A phenylalanine on a helix of the target forms the centerpiece of this binding site, with leucines, an isoleucine and a lysine close by. The target is a STAS/SEC14 domain-containing protein from Flavobacteriaceae, possibly just one domain of it, and the binder is a nanobody. Every structure and every verdict on binding here comes from computation, not measurement.

Target sequence: MSKHVILDFAKITIQECFMIEEINKGVHLTPKHHKTLGKVCSKYFSSTPFIIISHRINSYSVDPIVHKKASENKNLMGFAVVASAPVARANAELEKLFLKKPFEIFETLNEAILWGEEIINTSSDTAT

Starting nanobody: EVQLVESGGGLVQAGGSLRLSCVASGITLSGRILAWYRQPPGNERDWVATIVGSRLGYADSVKGRFTVSRDNAKNTLYLQMNSLEPEDTATYYCWDFGLDIWGQGTLVTVSS

A model of the two together, with the target as the first chain:
């Protein structure tokens, strides 16, 4: 079962442990947008471990400080970027440097989902 | 004590150039993740440029006009700003990602 949230700058899909973000074309993602996304996270995940998947079907940019702020969320276990174009993948590699969480780049949504499931399951299996 | 101090701001005509400096004390800038941000009057801080080792990133609004660089011998971060536009008017800040510290800012005013 998935839930859908429409924001003026993004479409969000909440599905199991995933927050799948599709940011609108031409948006420059700022700390203000991050605060709005954080309210969505709090509503649906609260204290539950979760994965963000940035599904980059549109071209947009991210202020690096957004990733630094996201690193402060104890429940964020991983961040996946789904992008196929080589330039888009190279840009995401630079973004990776600003997130102090597992961060990976995939060509397909299915790959990102499998990766995120592994992270969540591994955290559970180490029995903290 | 770790400090970042920006300088080089001022009044310039549209089309002109300025070079901003950010001098660090208490830390060595080599190998650090560093950025320039700017805050236009009445607005929030906006990302301008990032340097990590030899890798550079720029906001779309400044690509081709601004260049970020670092001189490790002088422990200084630079922002070369060319083809300045009135929309570039802002207070410019340098930022160290690892320590989450900012300089005091240097004001750039671009007149039309």
């Amino acid at each position: 079962m998935s839930k859908h949230v429409i924001l003026d700058f993004a479409k969000i899909t909440i599905q199991e442990c995933f927050m799948i973000e599709e940011i609108n074309k031409g948006v420059h993602l700022t700390p203000k947008h991050h605060k709005t996304l954080g309210k969505v996270c709090s509503k649906y995940f609260s204290s539950t471990p979760f994965i963000i998947i940035s599904h980059r079907i549109n071209s947009y940019s991210v202020d690096p400080i957004v990733h630094k702020k996201a690193s402060e969320n104890k429940n964020l276990m991983g961040f996946a970027v789904v992008a196929s174009a080589p330039v888009a993948r190279a840009n995401a590699e630079l973004e990776k440097l600003f997130l102090k969480k597992p961060f990976e780049i995939f060509e397909t949504l299915n790959e990102a989902i499998l990766w995120g499931e592994e992270i969540i399951n591994t955290s559970s299996d180490t029995a903290t | 004590e770790v400090q970042l101090v920006e300088s080089g701001g001022g009044l310039v005509q549209a089309g002109g150039s300025l070079r901003l400096s950010c001098v660090a004390s208490g830390i060595t800038l080599s190998g650090r993740i560093l950025a320039w941000y700017r805050q236009p009057p009445g607005n929030e801080r906006d990302w301008v440029a990032t340097i990590v080792g030899s890798r550079l990133g720029y906001a779309d609004s400044v690509k081709g006009r601004f260049t970020v660089s670092r001189d490790n011998a002088k422990n200084t971060l630079y922002l070369q700003m060319n083809s300045l536009e009135p929309e570039d008017t802002a207070t410019y800040y340098c930022w160290d990602f690892g320590l989450d510290i900012w300089g005091q800012g240097t004001l750039v005013t671009v007149s039309s």

Residues are numbered sequentially along each chain, without an antibody numbering scheme. That phenylalanine is the target's Phe98, and the nanobody initially surrounds it with Ile33, Thr50, Trp95 and Phe97. The nanobody's framework residues Tyr37, Trp47 and Trp102 cover the target's stretch from Asp63 to Ile65. Each mutant is compared with the parent sequence, meaning the best design so far.

## Mutant 1: positions 33, 57 and 100

It is Ile33Arg with Gly57Asn and Asp100Asn that is being evaluated, and the result is predicted to be a far looser binder than the parent sequence. In the parent, CDR1's Ile33 rests against target Phe98, CDR2's Gly57 grazes target Leu94, and CDR3's Asp100 meets target Lys68. The mutant has no reliable pose. Putting a charge beside an aromatic patch and removing one beside a lysine could both hurt, but their effects can't be separated.

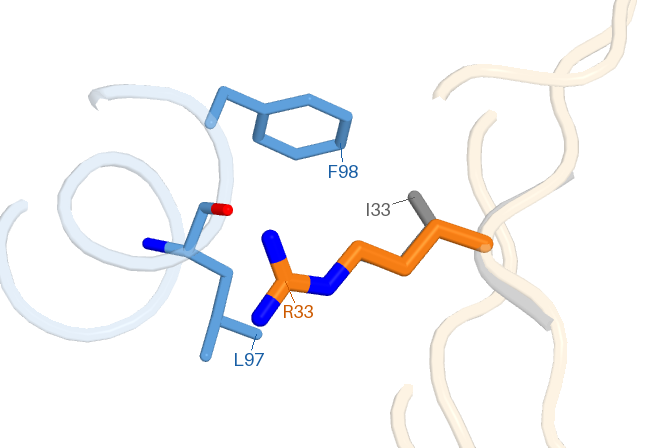
Ile33Arg laid onto the parent's pose near target Leu97 and Phe98, with the old side chain gray, the new one orange and target residues blue. Dashes in these pictures mark polar contacts in a single prediction; only those that persist from model to model count as bonds in the text.

## Mutant 2: positions 50 and 55

Carrying Thr50Ile and Arg55Met in CDR2, the binder is expected to attach about as firmly as before. Ile50 keeps the threonine's contact with target Phe98 and adds Pro64, while Met55 lies against target Leu94 as the arginine did. The binder's backbone gains hydrogen bonds to target Lys68, but its Trp47 loses target Asp63 and its Phe97 loses target Lys100. Gains and losses may cancel, and the parent stays.

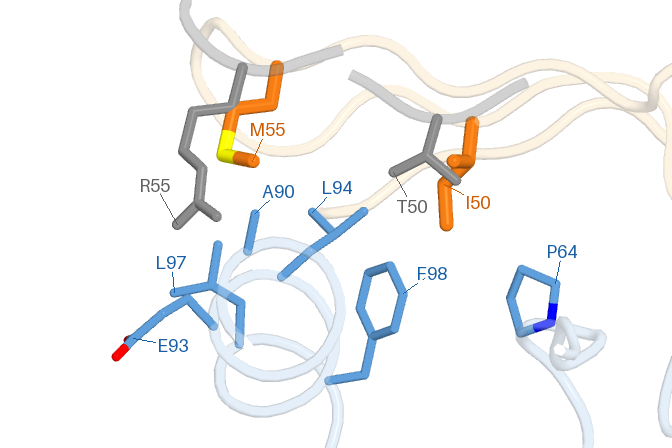
Thr50Ile and Arg55Met beside target Pro64, Leu94, Leu97 and Phe98.

## Mutant 3: positions 52 and 95

Here Val52Ile and Trp95Tyr render the binder less sticky in the prediction. The parent's Val52 touches target Leu97, and its Trp95, in CDR3, spans target Ile65, Lys68 and Phe98. No dependable pose emerges for the mutant. Tyrosine may be too small to cover that span, or isoleucine too bulky for its spot.

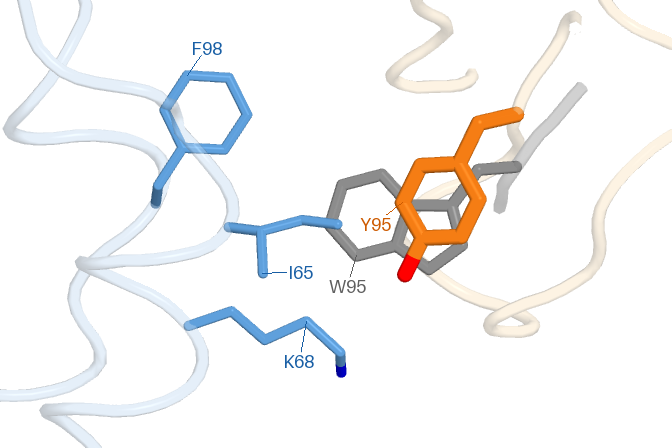
Trp95Tyr among target Ile65, Lys68 and Phe98.

## Mutant 4: position 100

The effect of Asp100Glu on predicted target engagement is a reduction. The binder's aspartate sits against target Lys68, whereas the glutamate version can't be placed with confidence. Both are negatively charged, so the extra methylene may put the carboxylate in an awkward spot.

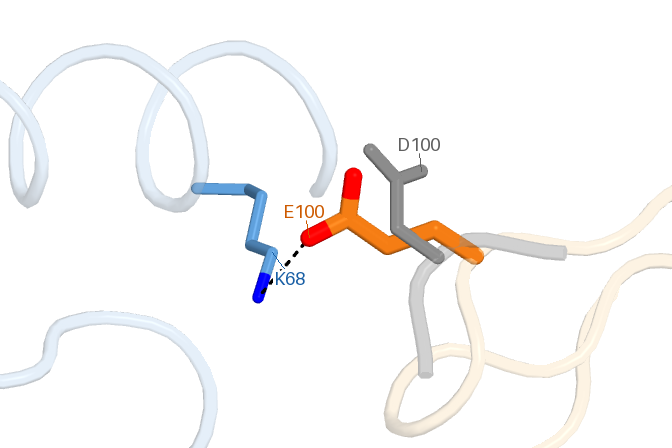
Asp100Glu next to target Lys68.

## Mutant 5: position 97

Following Phe97Leu, the binder is predicted to bind more weakly. Its CDR3 phenylalanine lies across target Lys68, Phe98 and Lys100, offering a flat face to both a ring and the lysines' hydrocarbon stems. With leucine the pose is uncertain, perhaps because this sequence relies on the broader surface.

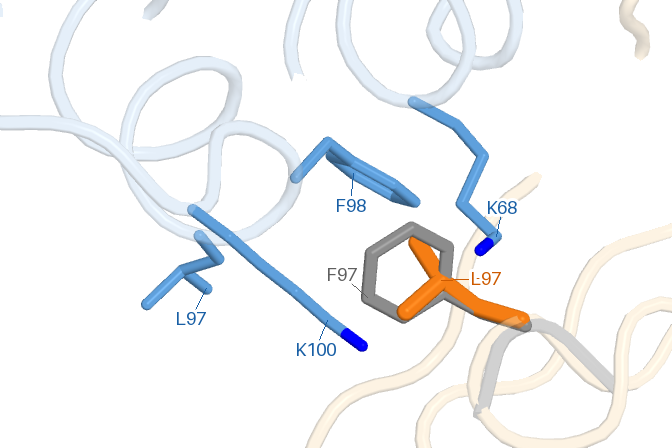
Phe97Leu with target Lys68, Phe98 and Lys100.

## Mutant 6: positions 33, 55 and 56

It is the trio Ile33Met, Arg55His and Leu56Phe under evaluation, and the modelled binder is looser than its parent. Before the change, Ile33 meets target Phe98, Arg55 leans on target Leu94, and Leu56 just brushes that leucine. Afterward there is no trustworthy pose. A flexible methionine or the new rings might fit poorly, but no one replacement can be blamed.

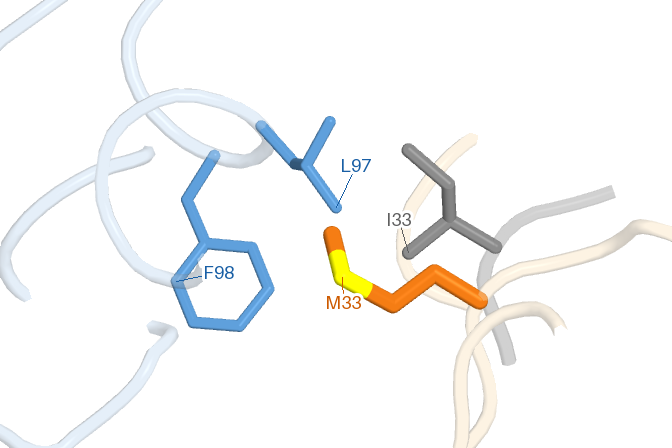
Ile33Met beside target Leu97 and Phe98.

## Mutant 7: positions 33 and 97

Carrying Ile33Val and Phe97Asp, the binder is expected to attach less firmly. Both original side chains touch target Phe98, and the mutant finds no convincing placement. Aspartate might seem a good partner for the target's Lys68 and Lys100, but the pair of replacements strips away nonpolar surface, which probably matters more.

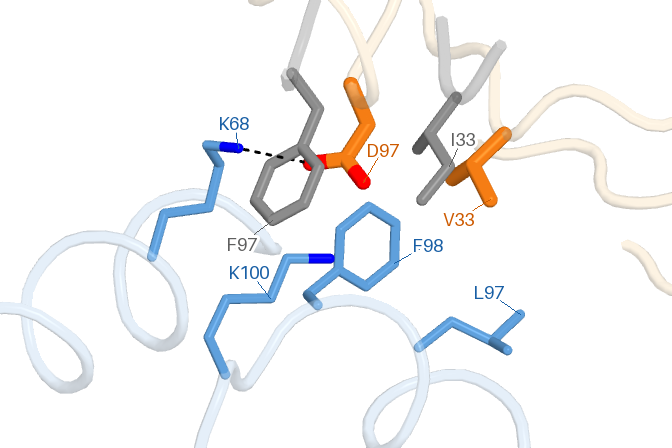
Phe97Asp and Ile33Val around target Lys68, Leu97, Phe98 and Lys100.

## Mutant 8: positions 30 and 55

Together, Ser30Arg and Arg55Met make the binder stickier in the model. Position 30, in CDR1, makes no lasting target contact with either side chain. Where Arg55 met only target Leu94, Met55 lies along Glu93, Leu94 and Leu97, and an uncharged, flexible chain plausibly suits that leucine-rich helix face. Still, Met55 brought no net gain alongside Ile50, and neither replacement is tested alone. Both enter the parent sequence.

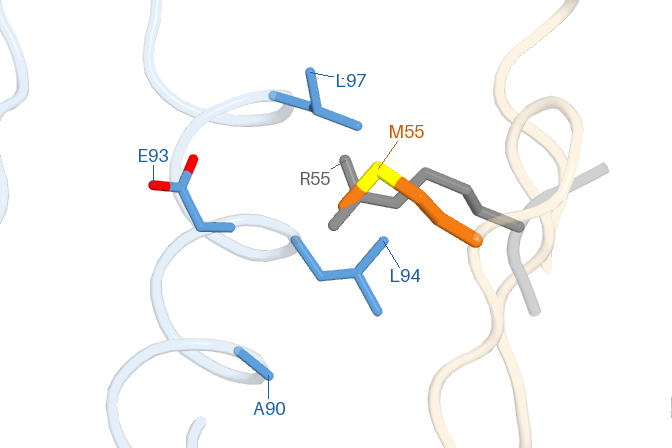
Arg55Met near target Glu93, Leu94 and Leu97.

## Mutant 9: position 50

With Thr50Met, predicted target engagement falls far below that of the new parent. The binder's Thr50 now nestles against target Leu94 and Phe98, and methionine leaves the pose unresolved. Since isoleucine was tolerated in mutant 2, the likelier problem is methionine's long, unbranched shape, not its greasiness.

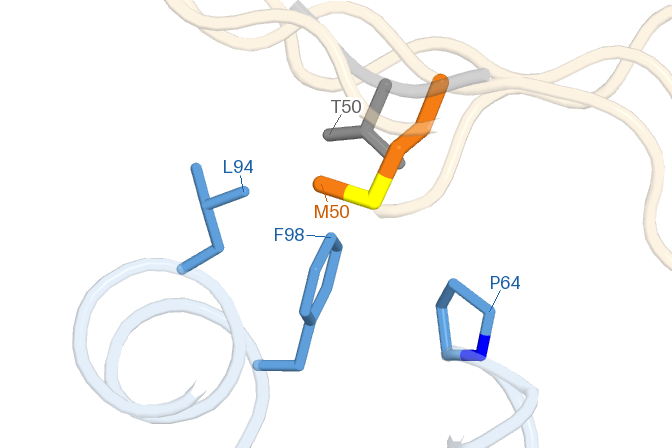
Thr50Met among target Pro64, Leu94 and Phe98.

## Mutant 10: position 52

Following Val52Ala, the binder is predicted to bind more strongly. Valine presses against target Leu97, while alanine only skims it, so added contact doesn't explain the gain. A smaller side chain may let CDR2 settle more comfortably, which would also fit the setback of mutant 3, with its larger Ile52. Ala52 joins the parent sequence.

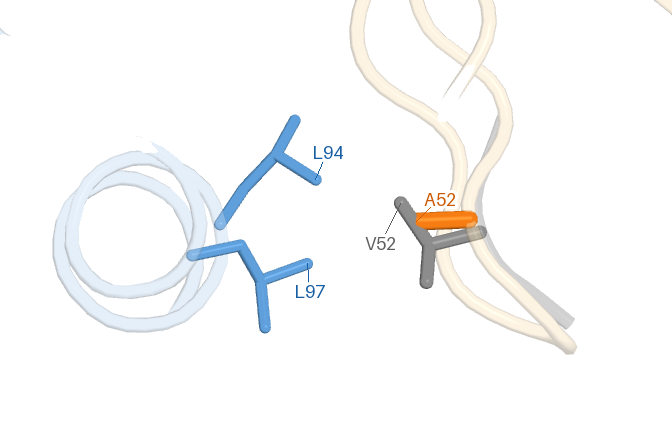
Val52Ala beside target Leu94 and Leu97.

## Mutant 11: positions 50 and 97

It is Thr50Met paired with Phe97Leu that is being evaluated, and the computed result is a much looser binder. The parent's Thr50 and Phe97 both touch target Phe98, and replacing them leaves no credible pose. Each replacement was unfavorable alone in an earlier parent, and combining them offers no rescue.

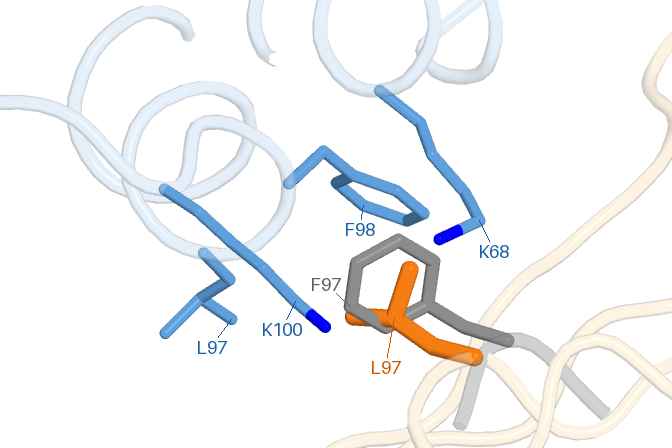
Phe97Leu near target Lys68, Leu97, Phe98 and Lys100.

## Mutant 12: positions 28 and 50

Carrying Thr28Ser and Thr50Met, the binder is expected to attach far less firmly. CDR1's Thr28 has no regular contact with the target, while Thr50 sits against target Leu94 and Phe98. The mutant's placement is unreliable, and methionine is the natural suspect given its showing alone.

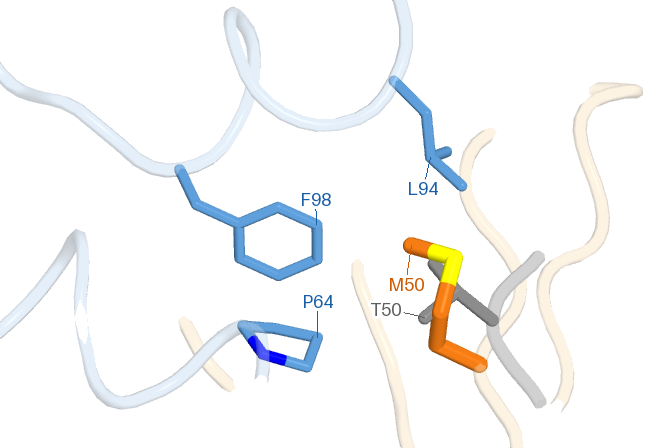
Thr50Met with target Pro64, Leu94 and Phe98.

## Mutant 13: positions 50, 53 and 97

Here Thr50Met, Gly53Asp and Phe97Leu render the modelled binder much less sticky. This time there is a pose to inspect. Met50 retains target Leu94 and Phe98, and the binder's Leu97 keeps target Lys68 and Phe98 but not Lys100. Position 53 stays clear of the target before and after. Such modest contact changes don't account for so large a drop.

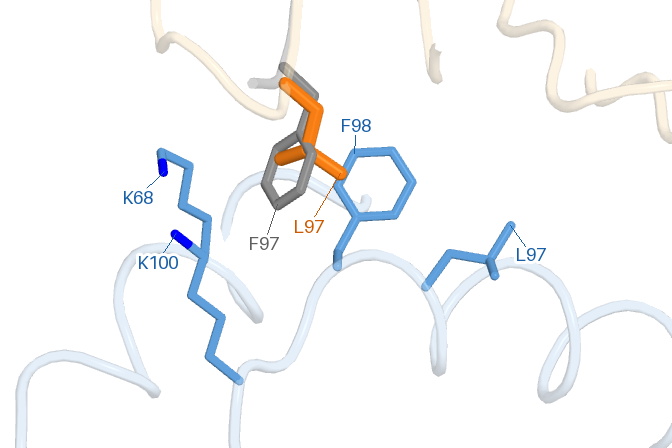
Phe97Leu alongside target Lys68, Phe98 and Lys100.

## Mutant 14: position 50

The effect of Thr50Val is to lower predicted engagement. Valine, about threonine's size but with a methyl for its hydroxyl, keeps target Phe98 and loses Leu94. Elsewhere, the binder's Trp95 parts from target Phe98 and its Asp100 loses a salt bridge to target Lys68, although the backbone of its Phe97 gains a hydrogen bond to that lysine. Threonine may help set how the whole binder sits.

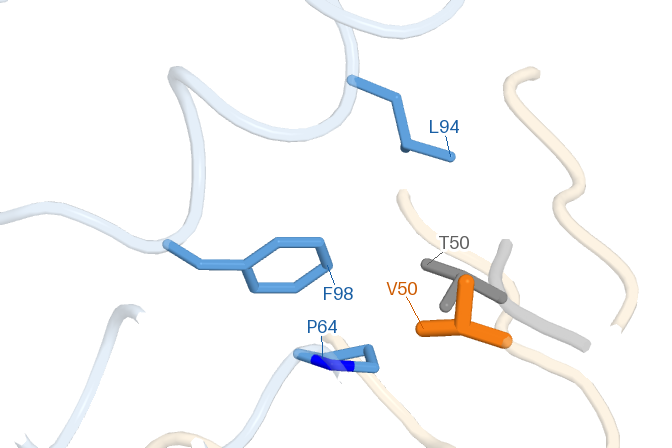
Thr50Val near target Pro64, Leu94 and Phe98.

## Mutant 15: positions 28, 50 and 97

Following Thr28Ser, Thr50Met and Phe97Leu, the binder is predicted to bind far more weakly. The parent's contacts from Thr50 and Phe97 to target Phe98 give way to an undetermined pose. As in mutant 12, trimming position 28, away from the interface, doesn't appear to offset Met50.

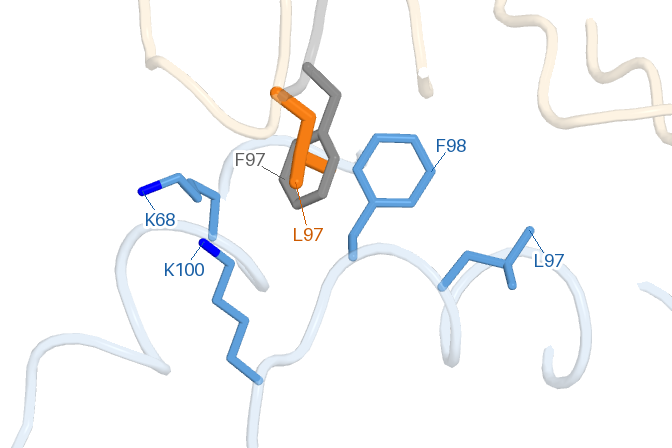
Phe97Leu by target Lys68, Leu97, Phe98 and Lys100.

## Mutant 16: positions 50, 56 and 97

It is Thr50Met with Leu56Ile and Phe97Leu on trial, and the prediction is a far looser binder. Leu56 has only a glancing contact with target Leu94, and its isomer leaves the chemistry there much the same. Again no pose is secure, probably because of the changes around target Phe98 shared with mutant 11.

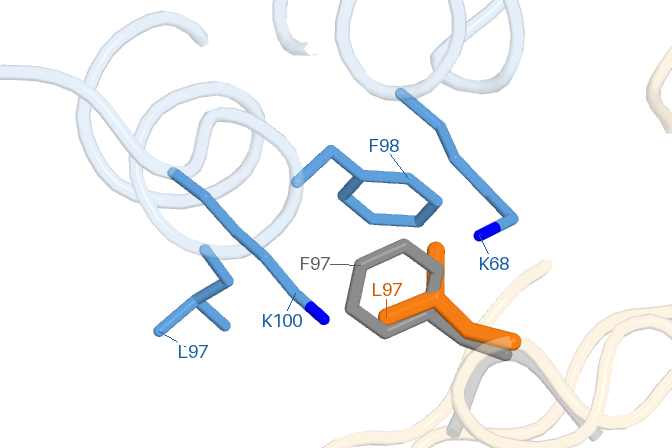
Phe97Leu among target Lys68, Phe98 and Lys100.

## Mutant 17: positions 52 and 97

Carrying Ala52Pro and Phe97Arg, the binder is expected to attach much less firmly. The parent's Ala52 skims target Leu97, and its Phe97 lies against target Lys68, Phe98 and Lys100. The mutant yields no reliable pose. Arginine would bring positive charge to those lysines, and proline could distort CDR2, so either may be responsible.

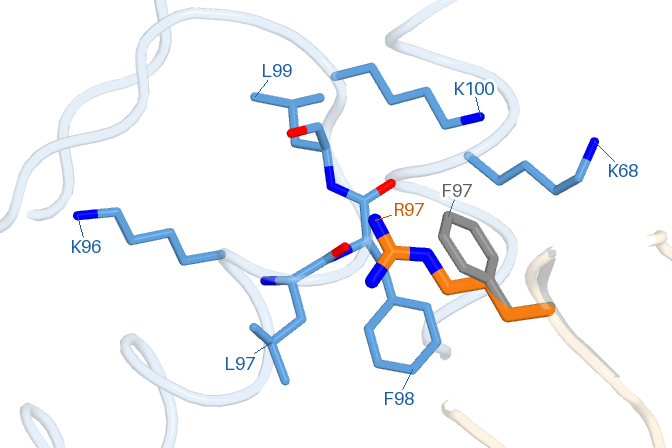
Phe97Arg laid onto the parent's pose near target Lys68, Phe98 and Lys100.

## Mutant 18: positions 53, 56 and 97

Together, Gly53Asp, Leu56Asp and Phe97Leu make the binder stickier in the prediction, and all are kept. Asp53 stays off the target, Asp56 grazes target Leu94 as leucine did, and the binder's Leu97 holds target Lys68 and Phe98 while giving up Lys100. The binder's Ile33 shifts from target Phe98 to Leu97, and its Trp47 gains target Leu94. Its Tyr37 loses a hydrogen bond to the backbone of target Ile65, and its Asp100 loses the salt bridge to target Lys68.

The contacts offer no clear cause. The aspartates might suit the lysine-rich surroundings or reshape CDR2. Since Phe97Leu alone hurt an earlier parent, its value appears to depend on the rest of the sequence.

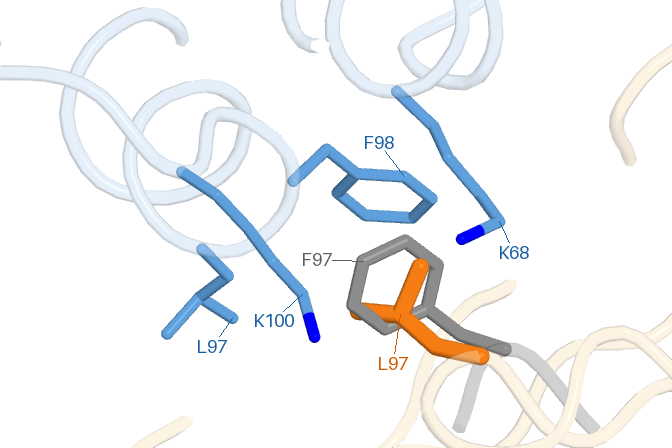
Phe97Leu against target Lys68, Leu97, Phe98 and Lys100.

## What this target wants

Mutant 18 is the best design overall, with a confidently modelled interface and far better predicted binding than the start. It carries Ser30Arg, Val52Ala, Gly53Asp, Arg55Met, Leu56Asp and Phe97Leu.

Final nanobody: EVQLVESGGGLVQAGGSLRLSCVASGITLRGRILAWYRQPPGNERDWVATIADSMDGYADSVKGRFTVSRDNAKNTLYLQMNSLEPEDTATYYCWDLGLDIWGQGTLVTVSS

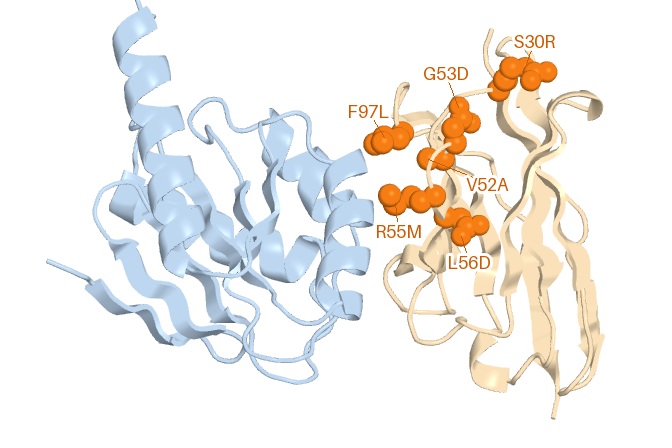
The whole final complex, with the target pale blue, the binder pale orange and side chains that differ from the start as orange spheres.

The predictions favor a mostly nonpolar cover for the target's Ile65, Leu94, Leu97 and Phe98. The binder's Trp95 spans target Ile65, Lys68 and Phe98, while its Ile33 and Met55 lie along the leucine-bearing helix. Its framework aromatics Tyr37, Trp47 and Trp102 cover target Asp63 to Ile65, with Tyr37 hydrogen bonding to the aspartate, though they are never varied.

On the binder, the predictions also favor threonine at 50, a small alanine at 52, and aspartate over glutamate at 100, facing target Lys68. Position 97 suits a hydrophobic side chain: phenylalanine, or leucine in the company of Asp53 and Asp56.

Above all, they argue against methionine at binder position 50, which accompanies a large predicted loss every time it appears. Valine there is also unfavorable. Charged side chains at 33 or 97, beside the target's Phe98, look worth avoiding too, although they are only tested in combination with other replacements.